# Side-chain replacements in a minibinder against a Roseomonas protein

The target was the dephospho-CoA kinase/protein folding accessory domain-containing protein from Roseomonas.

Target sequence, possibly a single domain: MRLRCLLGTRVGTRGRSRLLGLDDGRVFLVGHDPIWASLYASEERLIRSALQGLLVDVQHFGSTSIPGIRAKPILDLMVGVRCLSIADRFRPLFDGIGYEFQAGRQVPGGAFFAKGMPRTHHLHVVEWNGWKWRQNLAFRDRLRSAPCLARSYEAEKMALASRYPGDRASYTAAKADFIKRSIDASTL

Starting minibinder sequence: MSAAEQFEEEAESLLENEKYDELVEDLEIALGFLIYLKEQGSEEYESFKKALLKMIDELIEKLEEEKQ

The two are predicted to dock like this:
Amino acid sequence: MRLRCLLGTRVGTRGRSRLLGLDDGRVFLVGHDPIWASLYASEERLIRSALQGLLVDVQHFGSTSIPGIRAKPILDLMVGVRCLSIADRFRPLFDGIGYEFQAGRQVPGGAFFAKGMPRTHHLHVVEWNGWKWRQNLAFRDRLRSAPCLARSYEAEKMALASRYPGDRASYTAAKADFIKRSIDASTL
Amino acid sequence: MSAAEQFEEEAESLLENEKYDELVEDLEIALGFLIYLKEQGSEEYESFKKALLKMIDELIEKLEEEKQ
């Protein structure tokens, strides 16, 4: 097993560990797997051990954190720190546990890392209790508490992915238009 | 800085750097936050709604320009 990881073999064993992983750029959704919460908990322990006093909190978020809906098989983790200006201190610690800083994919208000080949984890470092922290958790908690809403959200994602399987630009435009229509209808 | 101002600053940066996939994911989450603001009776609802609609329109316009 471990030799296979060193030689570029995907992490894990047959069936059990293949519940995560998606090549960059693909839009592919799988059914919710309750093991994702356990995989998150294991990763949380690793992150807390690596960062110790530099981190304030870690949360499972994104679609894999919402029971009963399909998601890309990539765990989204959110790490809250007191100040993003300390990036030079936490970046090497994340590198030490397999997280690669994604220089071409950085967004304002955070730091973005990815782990796995194919990708198994996306890690988002944000200011704890800042607007991105609060926004992402409000979204997660709303969908967790409203199964019908979560299913409607899932259905739209699946419809758009099915309609534009190889056309990322049209998918992006259609998704933006759907969001706009949702605001006008106040349906979400 | 207000939620609307923080959102606009981050969304404009994504748009300027042509990070359209990342921007649309943020717009999706922002929609959920807008609904949360409405449910809480927040005074920020209208300003955040304005910001969200503005950034959606700018993304759509930019994508159409690059299609031509």

All structures and binding effects described here were inferred by computation, and none was observed in an experiment.

## The first helix, beside target Pro108 and Trp131

Once binder Ser13 was changed to Phe, the design became a tighter predicted binder. The serine had touched only Pro108 in a target loop, whereas the phenyl ring also reached Val107. Covering more of this nonpolar patch probably supplied the gain. This mutant became the working design.

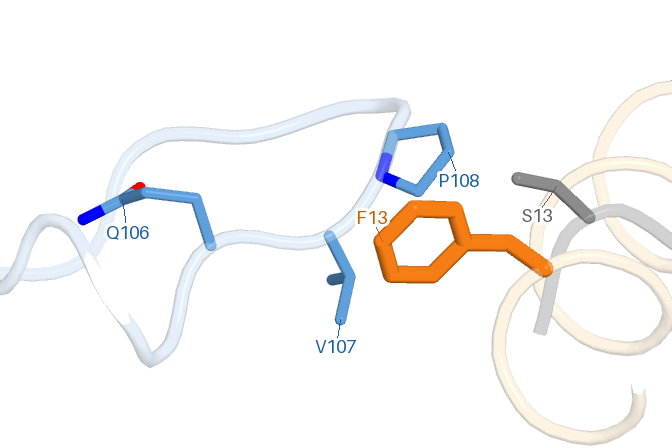
Ser13 to Phe beside target Val107 and Pro108, with the old side chain gray, the new one orange and target residues blue. These views use one predicted model apiece and draw its polar contacts as dashes; the text counts only contacts that most of the models share.

When binder Phe13 was changed to Glu, predicted binding fell sharply. Glutamate stayed against target Pro108 but lost Val107. A carboxylate is costly to withdraw from water, and these nonpolar side chains presumably offered little in return. Phe13 was kept.

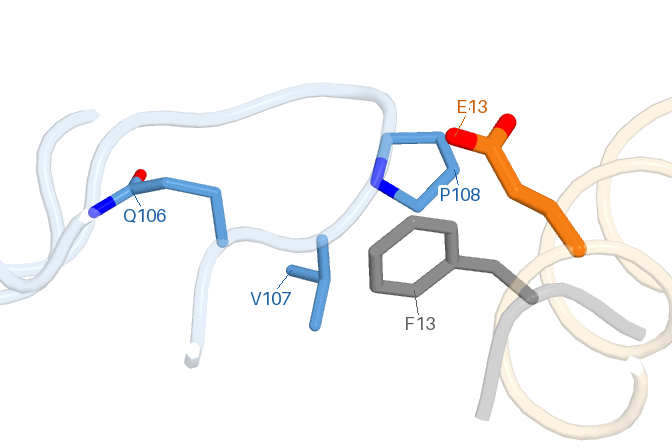
Phe13 to Glu beside target Gln106, Val107 and Pro108.

In silico, the mutant combining Phe7 to Leu with Phe13 to Met had lower affinity than the working design. Binder Leu7 only grazed target Trp131, against which the phenyl ring had rested, while Met13 still reached target Val107 and Pro108. Losing either aromatic ring could have been responsible, and both were retained.

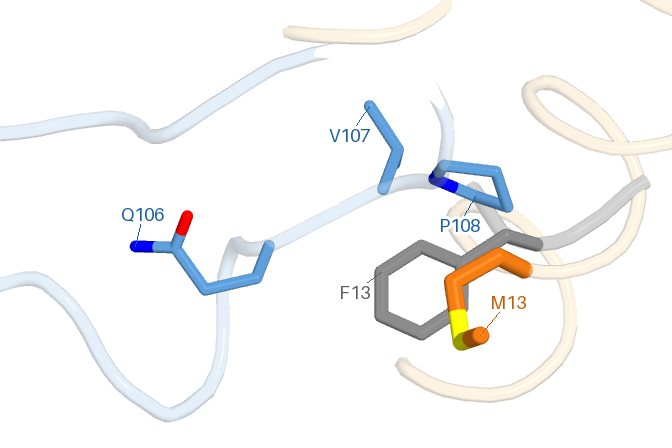
Phe13 to Met beside target Gln106, Val107 and Pro108.

Against the working design, Gln6 to Asn with Phe7 to Met was predicted to tie on binding. Both new binder side chains met target Trp131, as the old ones had, which suggested that flexible methionine could stand in for a ring on the indole surface. Neither replacement was carried forward.

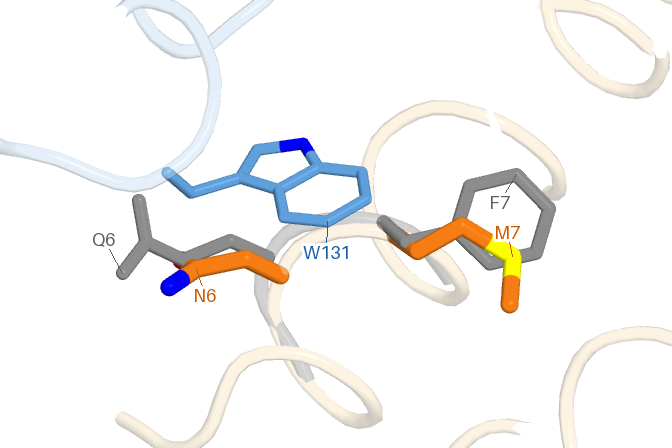
Gln6 to Asn and Phe7 to Met beside target Trp131.

## The second and third helices, along the target's helical surface

Once Glu39 to Phe and Glu44 to Val were introduced, the modelled binder became weaker. The binder glutamates had formed salt bridges with target Arg142 and Arg134, respectively. Phe39 scarcely reached its arginine, and Val44 had no lasting partner. Lost charge pairing was a plausible cause, though the share of each replacement was unknown. Both glutamates stayed.

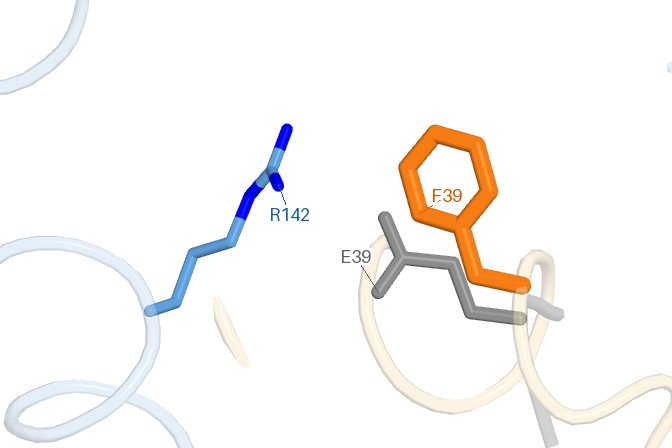
Glu39 to Phe beside target Arg142.

When binder Glu25 was shortened to Asp, computed binding stayed flat. The glutamate had made no persistent contact, while aspartate formed a salt bridge with target Lys175. Surface ion pairs compete with water, which may explain why this one brought no net benefit. Glu25 remained.

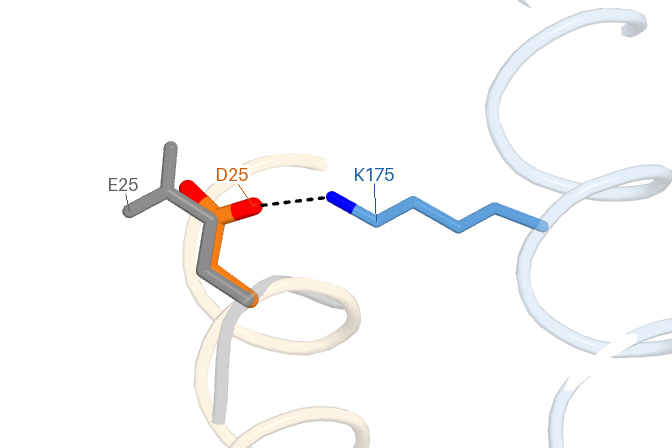
Glu25 to Asp beside target Lys175.

In silico, the Ile56 to Ala mutant's affinity declined relative to the working design. From the binder's third helix, isoleucine had lain against target Ala176, Ile179 and Lys180, of which alanine reached only the last. The methyl group probably left the seam between the helices underfilled, and Ile56 was kept.

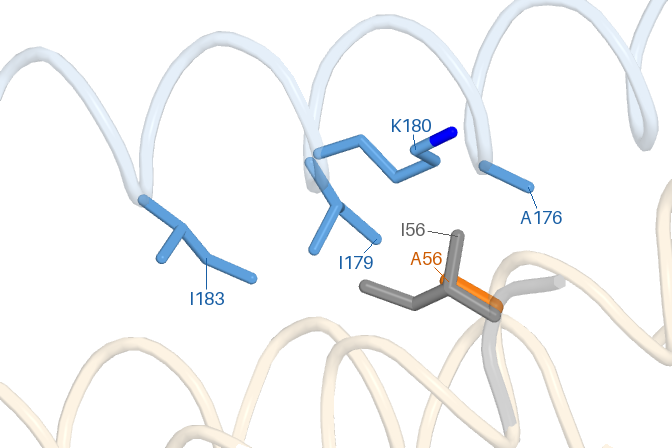
Ile56 to Ala among target Ala176, Ile179, Lys180 and Ile183.

Against the working design, Glu28 to Tyr lost on predicted binding. This glutamate in the binder's second helix had made a hydrogen bond to target Tyr153 and a salt bridge to Lys175. Tyrosine made neither, although it spread farther, onto target Lys157 and Phe178. Broader contact apparently could not replace the polar pairing, and the mutant was set aside.

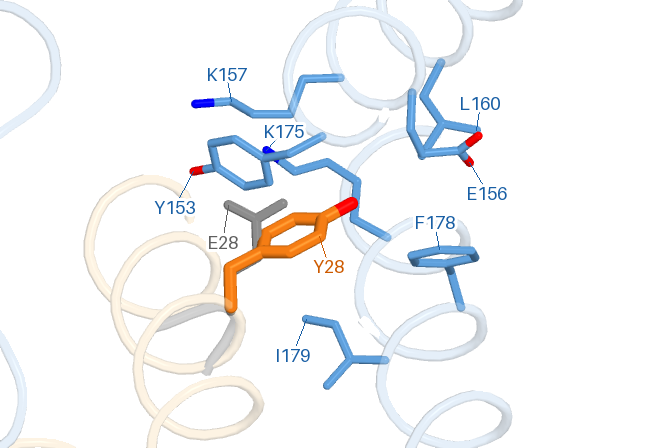
Glu28 to Tyr among target Tyr153, Lys157, Lys175, Phe178 and Ile179.

Once binder Asp21 was changed to Arg, the design became a weaker binder in the prediction. At the start of the second helix, aspartate had formed a salt bridge with target Arg168 and a hydrogen bond with Thr172. Arginine lost both and brought its positive charge near Arg168, probably causing repulsion. Asp21 was retained.

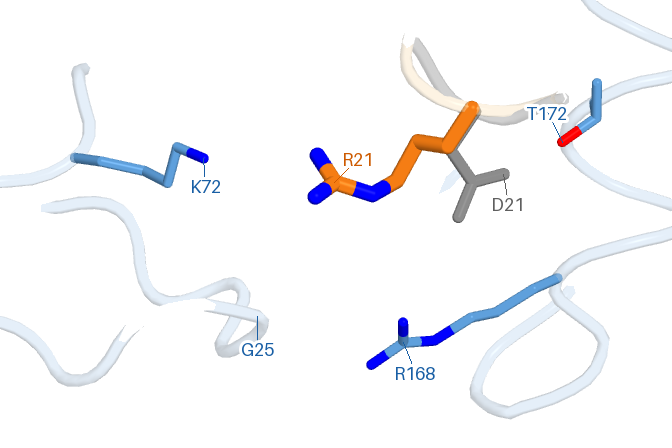
Asp21 to Arg near target Arg168 and Thr172.

When Phe7 to Met and Glu28 to Gln were applied together, predicted binding went down. Binder Met7 still touched target Trp131. Gln28 stayed against target Tyr153, Lys175 and Ile179, but without the hydrogen bond or salt bridge. Since Met7 had been tolerated alongside Asn6, the missing carboxylate was a reasonable suspect, although neither replacement was tested alone. Neither was kept.

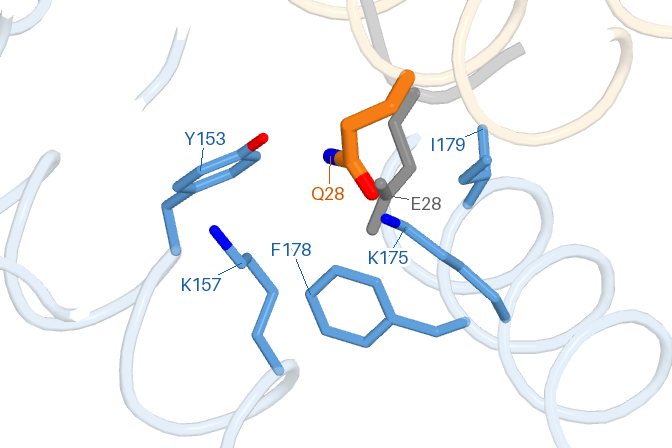
Glu28 to Gln among target Tyr153, Lys175 and Ile179.

## The target's loops and the surface around its Gln135

In silico, the mutant combining Lys19 to Arg with Phe48 to Tyr improved in affinity over the working design, where neither position had held a stable contact. From the binder's loop, Arg19 lay against target Arg105 and hydrogen-bonded to the backbone of Arg105 and Gln106. In the third helix, the hydroxyl of Tyr48 allowed a hydrogen bond to target Gln135. Either or both could have helped, and the pair entered the working design.

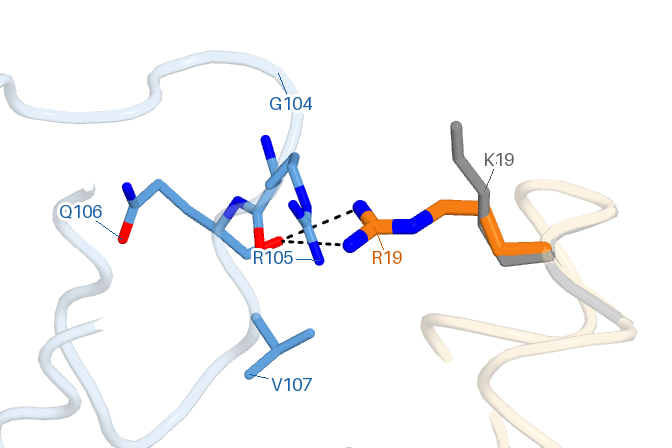
Lys19 to Arg beside the target loop from Gly104 to Val107.

Against this working design, Lys38 to Asn with Tyr48 to His tied on modelled binding. Binder position 38 exchanged a hydrogen bond to the backbone of target Ser186 for contact with Leu188, and His48 lost the bond to target Gln135. The bridge from binder Glu39 to target Arg142 also disappeared. These polar links were perhaps dispensable, or offset by the new contact. Lys38 and Tyr48 stayed.

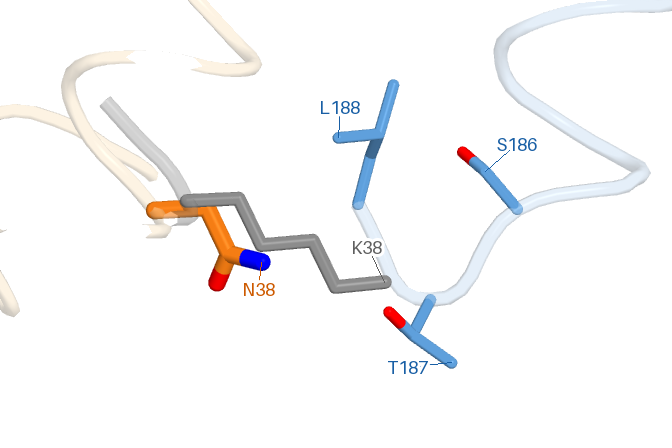
Lys38 to Asn beside target Ser186, Thr187 and Leu188.

Once binder Ile29 was changed to Met, the design was predicted to bind more tightly. From the middle of the second helix, isoleucine had touched target Gln135 and Phe139. Methionine kept these and extended to Phe61 and Asn136, so its longer, unbranched chain seemed to fill the site better. Nearby, binder Asp26 regained a salt bridge to target Lys132. Met29 joined the working design.

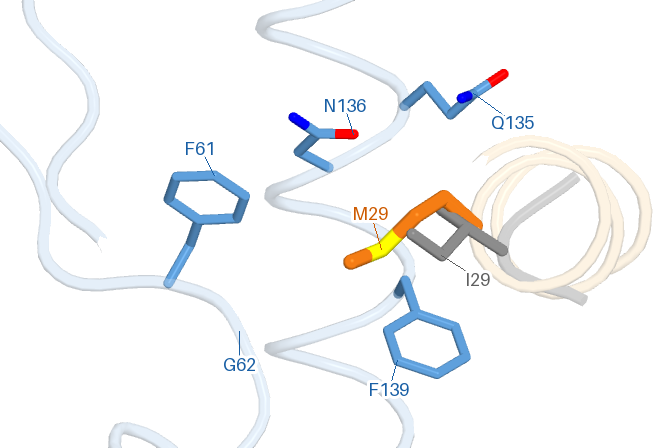
Ile29 to Met among target Phe61, Gln135, Asn136 and Phe139.

When Asp26 to Gln and Asp57 to Ala were applied to the binder, computed binding went down. The aspartates had formed salt bridges with target Lys132 and Lys180, respectively. Gln26 instead hydrogen-bonded to target Gln135, and Ala57 had no consistent contact. Removing acids opposite lysines probably hurt, but the two effects could not be separated. Both aspartates were kept.

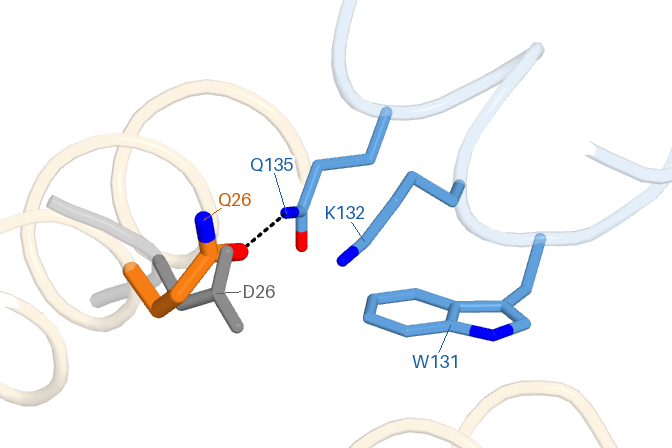
Asp26 to Gln beside target Trp131, Lys132 and Gln135.

In silico, affinity declined for the mutant that returned Phe13 to Ser and Met29 to Ile. Binder Ser13 no longer reached target Val107, and Ile29 fell short of target Phe61 and Asn136. This agreed with the gains predicted when Phe13 and Met29 were introduced singly, and the working design kept both.

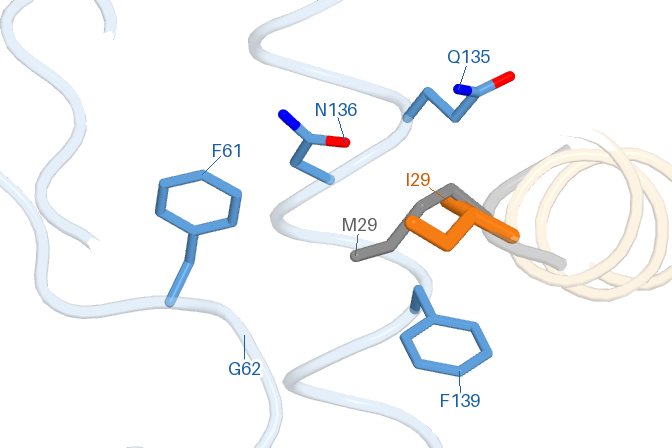
Met29 to Ile among target Phe61, Gln135, Asn136 and Phe139.

## The rim around target Trp131 and Lys132

Against the working design, Glu10 to Asn was expected to tie on binding. The binder glutamate had touched target Val107 and Trp131 and formed a salt bridge with Lys132, whereas asparagine met only Trp131. The bridge may have been redundant, because binder Asp26 still paired with that lysine. Glu10 remained.

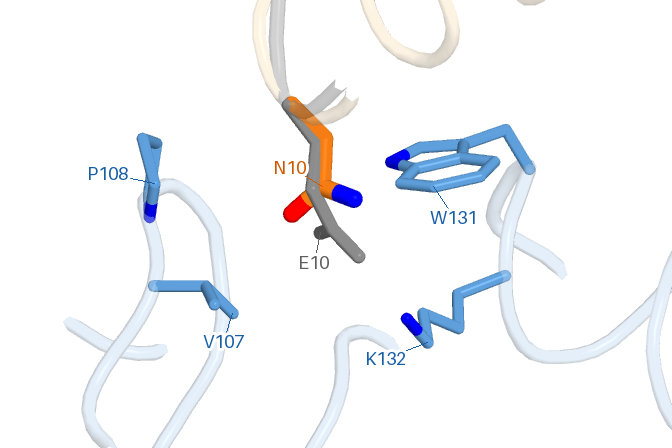
Glu10 to Asn near target Val107, Trp131 and Lys132.

Once binder Phe7 was changed to Tyr, the design became a weaker predicted binder. Both rings rested against target Trp131, so the local contacts did not explain the result. Some contacts elsewhere were lost, including a salt bridge that binder Glu28 had by then formed with target Lys157, but their connection to the added hydroxyl was unclear. Phe7 was retained.

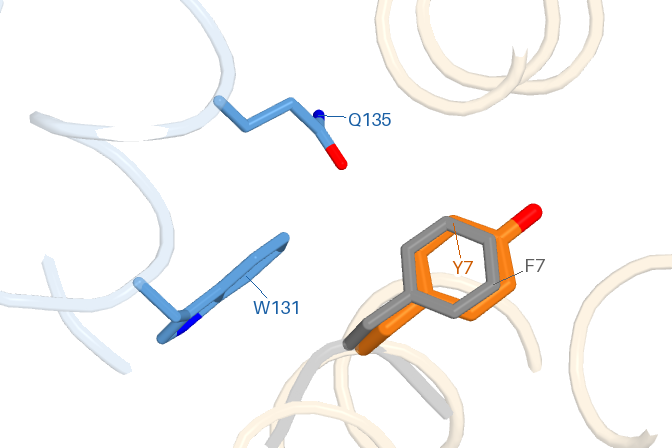
Phe7 to Tyr beside target Trp131 and Gln135.

When binder Gln6 was changed to Met, modelled binding held level. Both side chains lay against target Trp131, suggesting, as Asn6 had, a tolerant position. The bridge from binder Asp26 to target Lys132 disappeared without a net penalty. The replacement was not adopted.

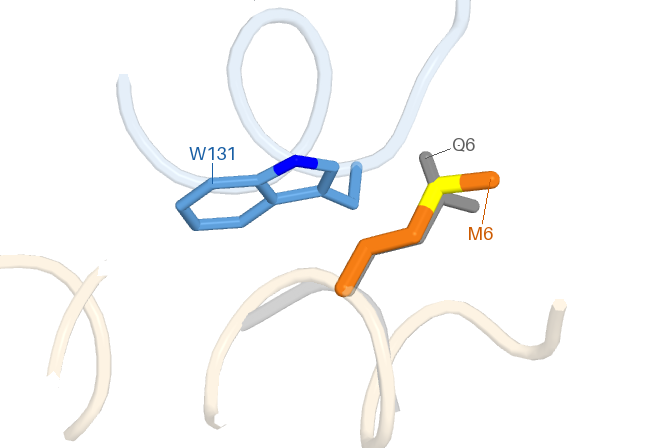
Gln6 to Met beside target Trp131.

## The interface as a whole

The best design carried Ser13 to Phe, Lys19 to Arg, Ile29 to Met and Phe48 to Tyr. Its predicted binding was far better than that of the starting design, and its interface was modelled with confidence.

Final sequence: MSAAEQFEEEAEFLLENERYDELVEDLEMALGFLIYLKEQGSEEYESYKKALLKMIDELIEKLEEEKQ

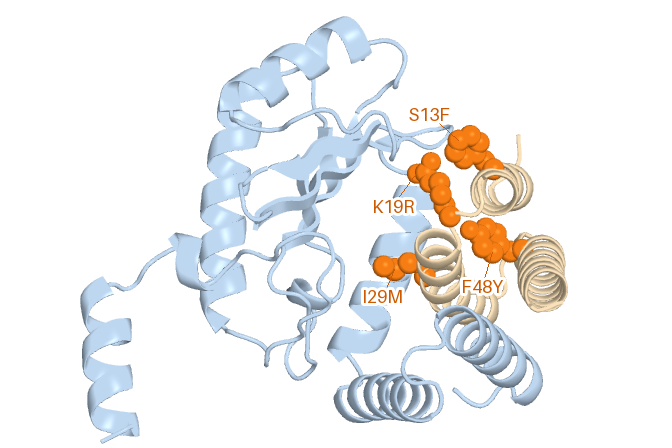
The final complex, with the target pale blue, the binder pale orange and the side chains that differ from the start as orange spheres.

The predictions favored nonpolar binder side chains large enough to cover their sites: Phe13 over target Val107 and Pro108, Met29 reaching target Phe61 and Phe139, and Ile56 against target Ala176 and Ile179. Binder Leu31, Leu34, Leu52 and Leu53 surrounded target Ile183 but were never varied. Beside target Trp131, Phe7 was suitable, Met appeared tolerable and Tyr was disfavored.

Around these contacts, the predictions favored acids facing the target's basic residues, most clearly binder Asp21 opposite Arg168, and binder Glu28 near Tyr153 and Lys157 or Lys175. Support for binder Glu39 with Glu44, Asp26 with Asp57, and the hydrogen-bonding Arg19 with Tyr48 came only from paired replacements. Binder positions 6, 10 and 25 tolerated the alternatives tried.

The models argued against placing a charge at binder position 13, trimming Ile56, setting a positive residue opposite target Arg168, or trading the Glu28 carboxylate for bulk. An added surface salt bridge did not by itself ensure better predicted binding.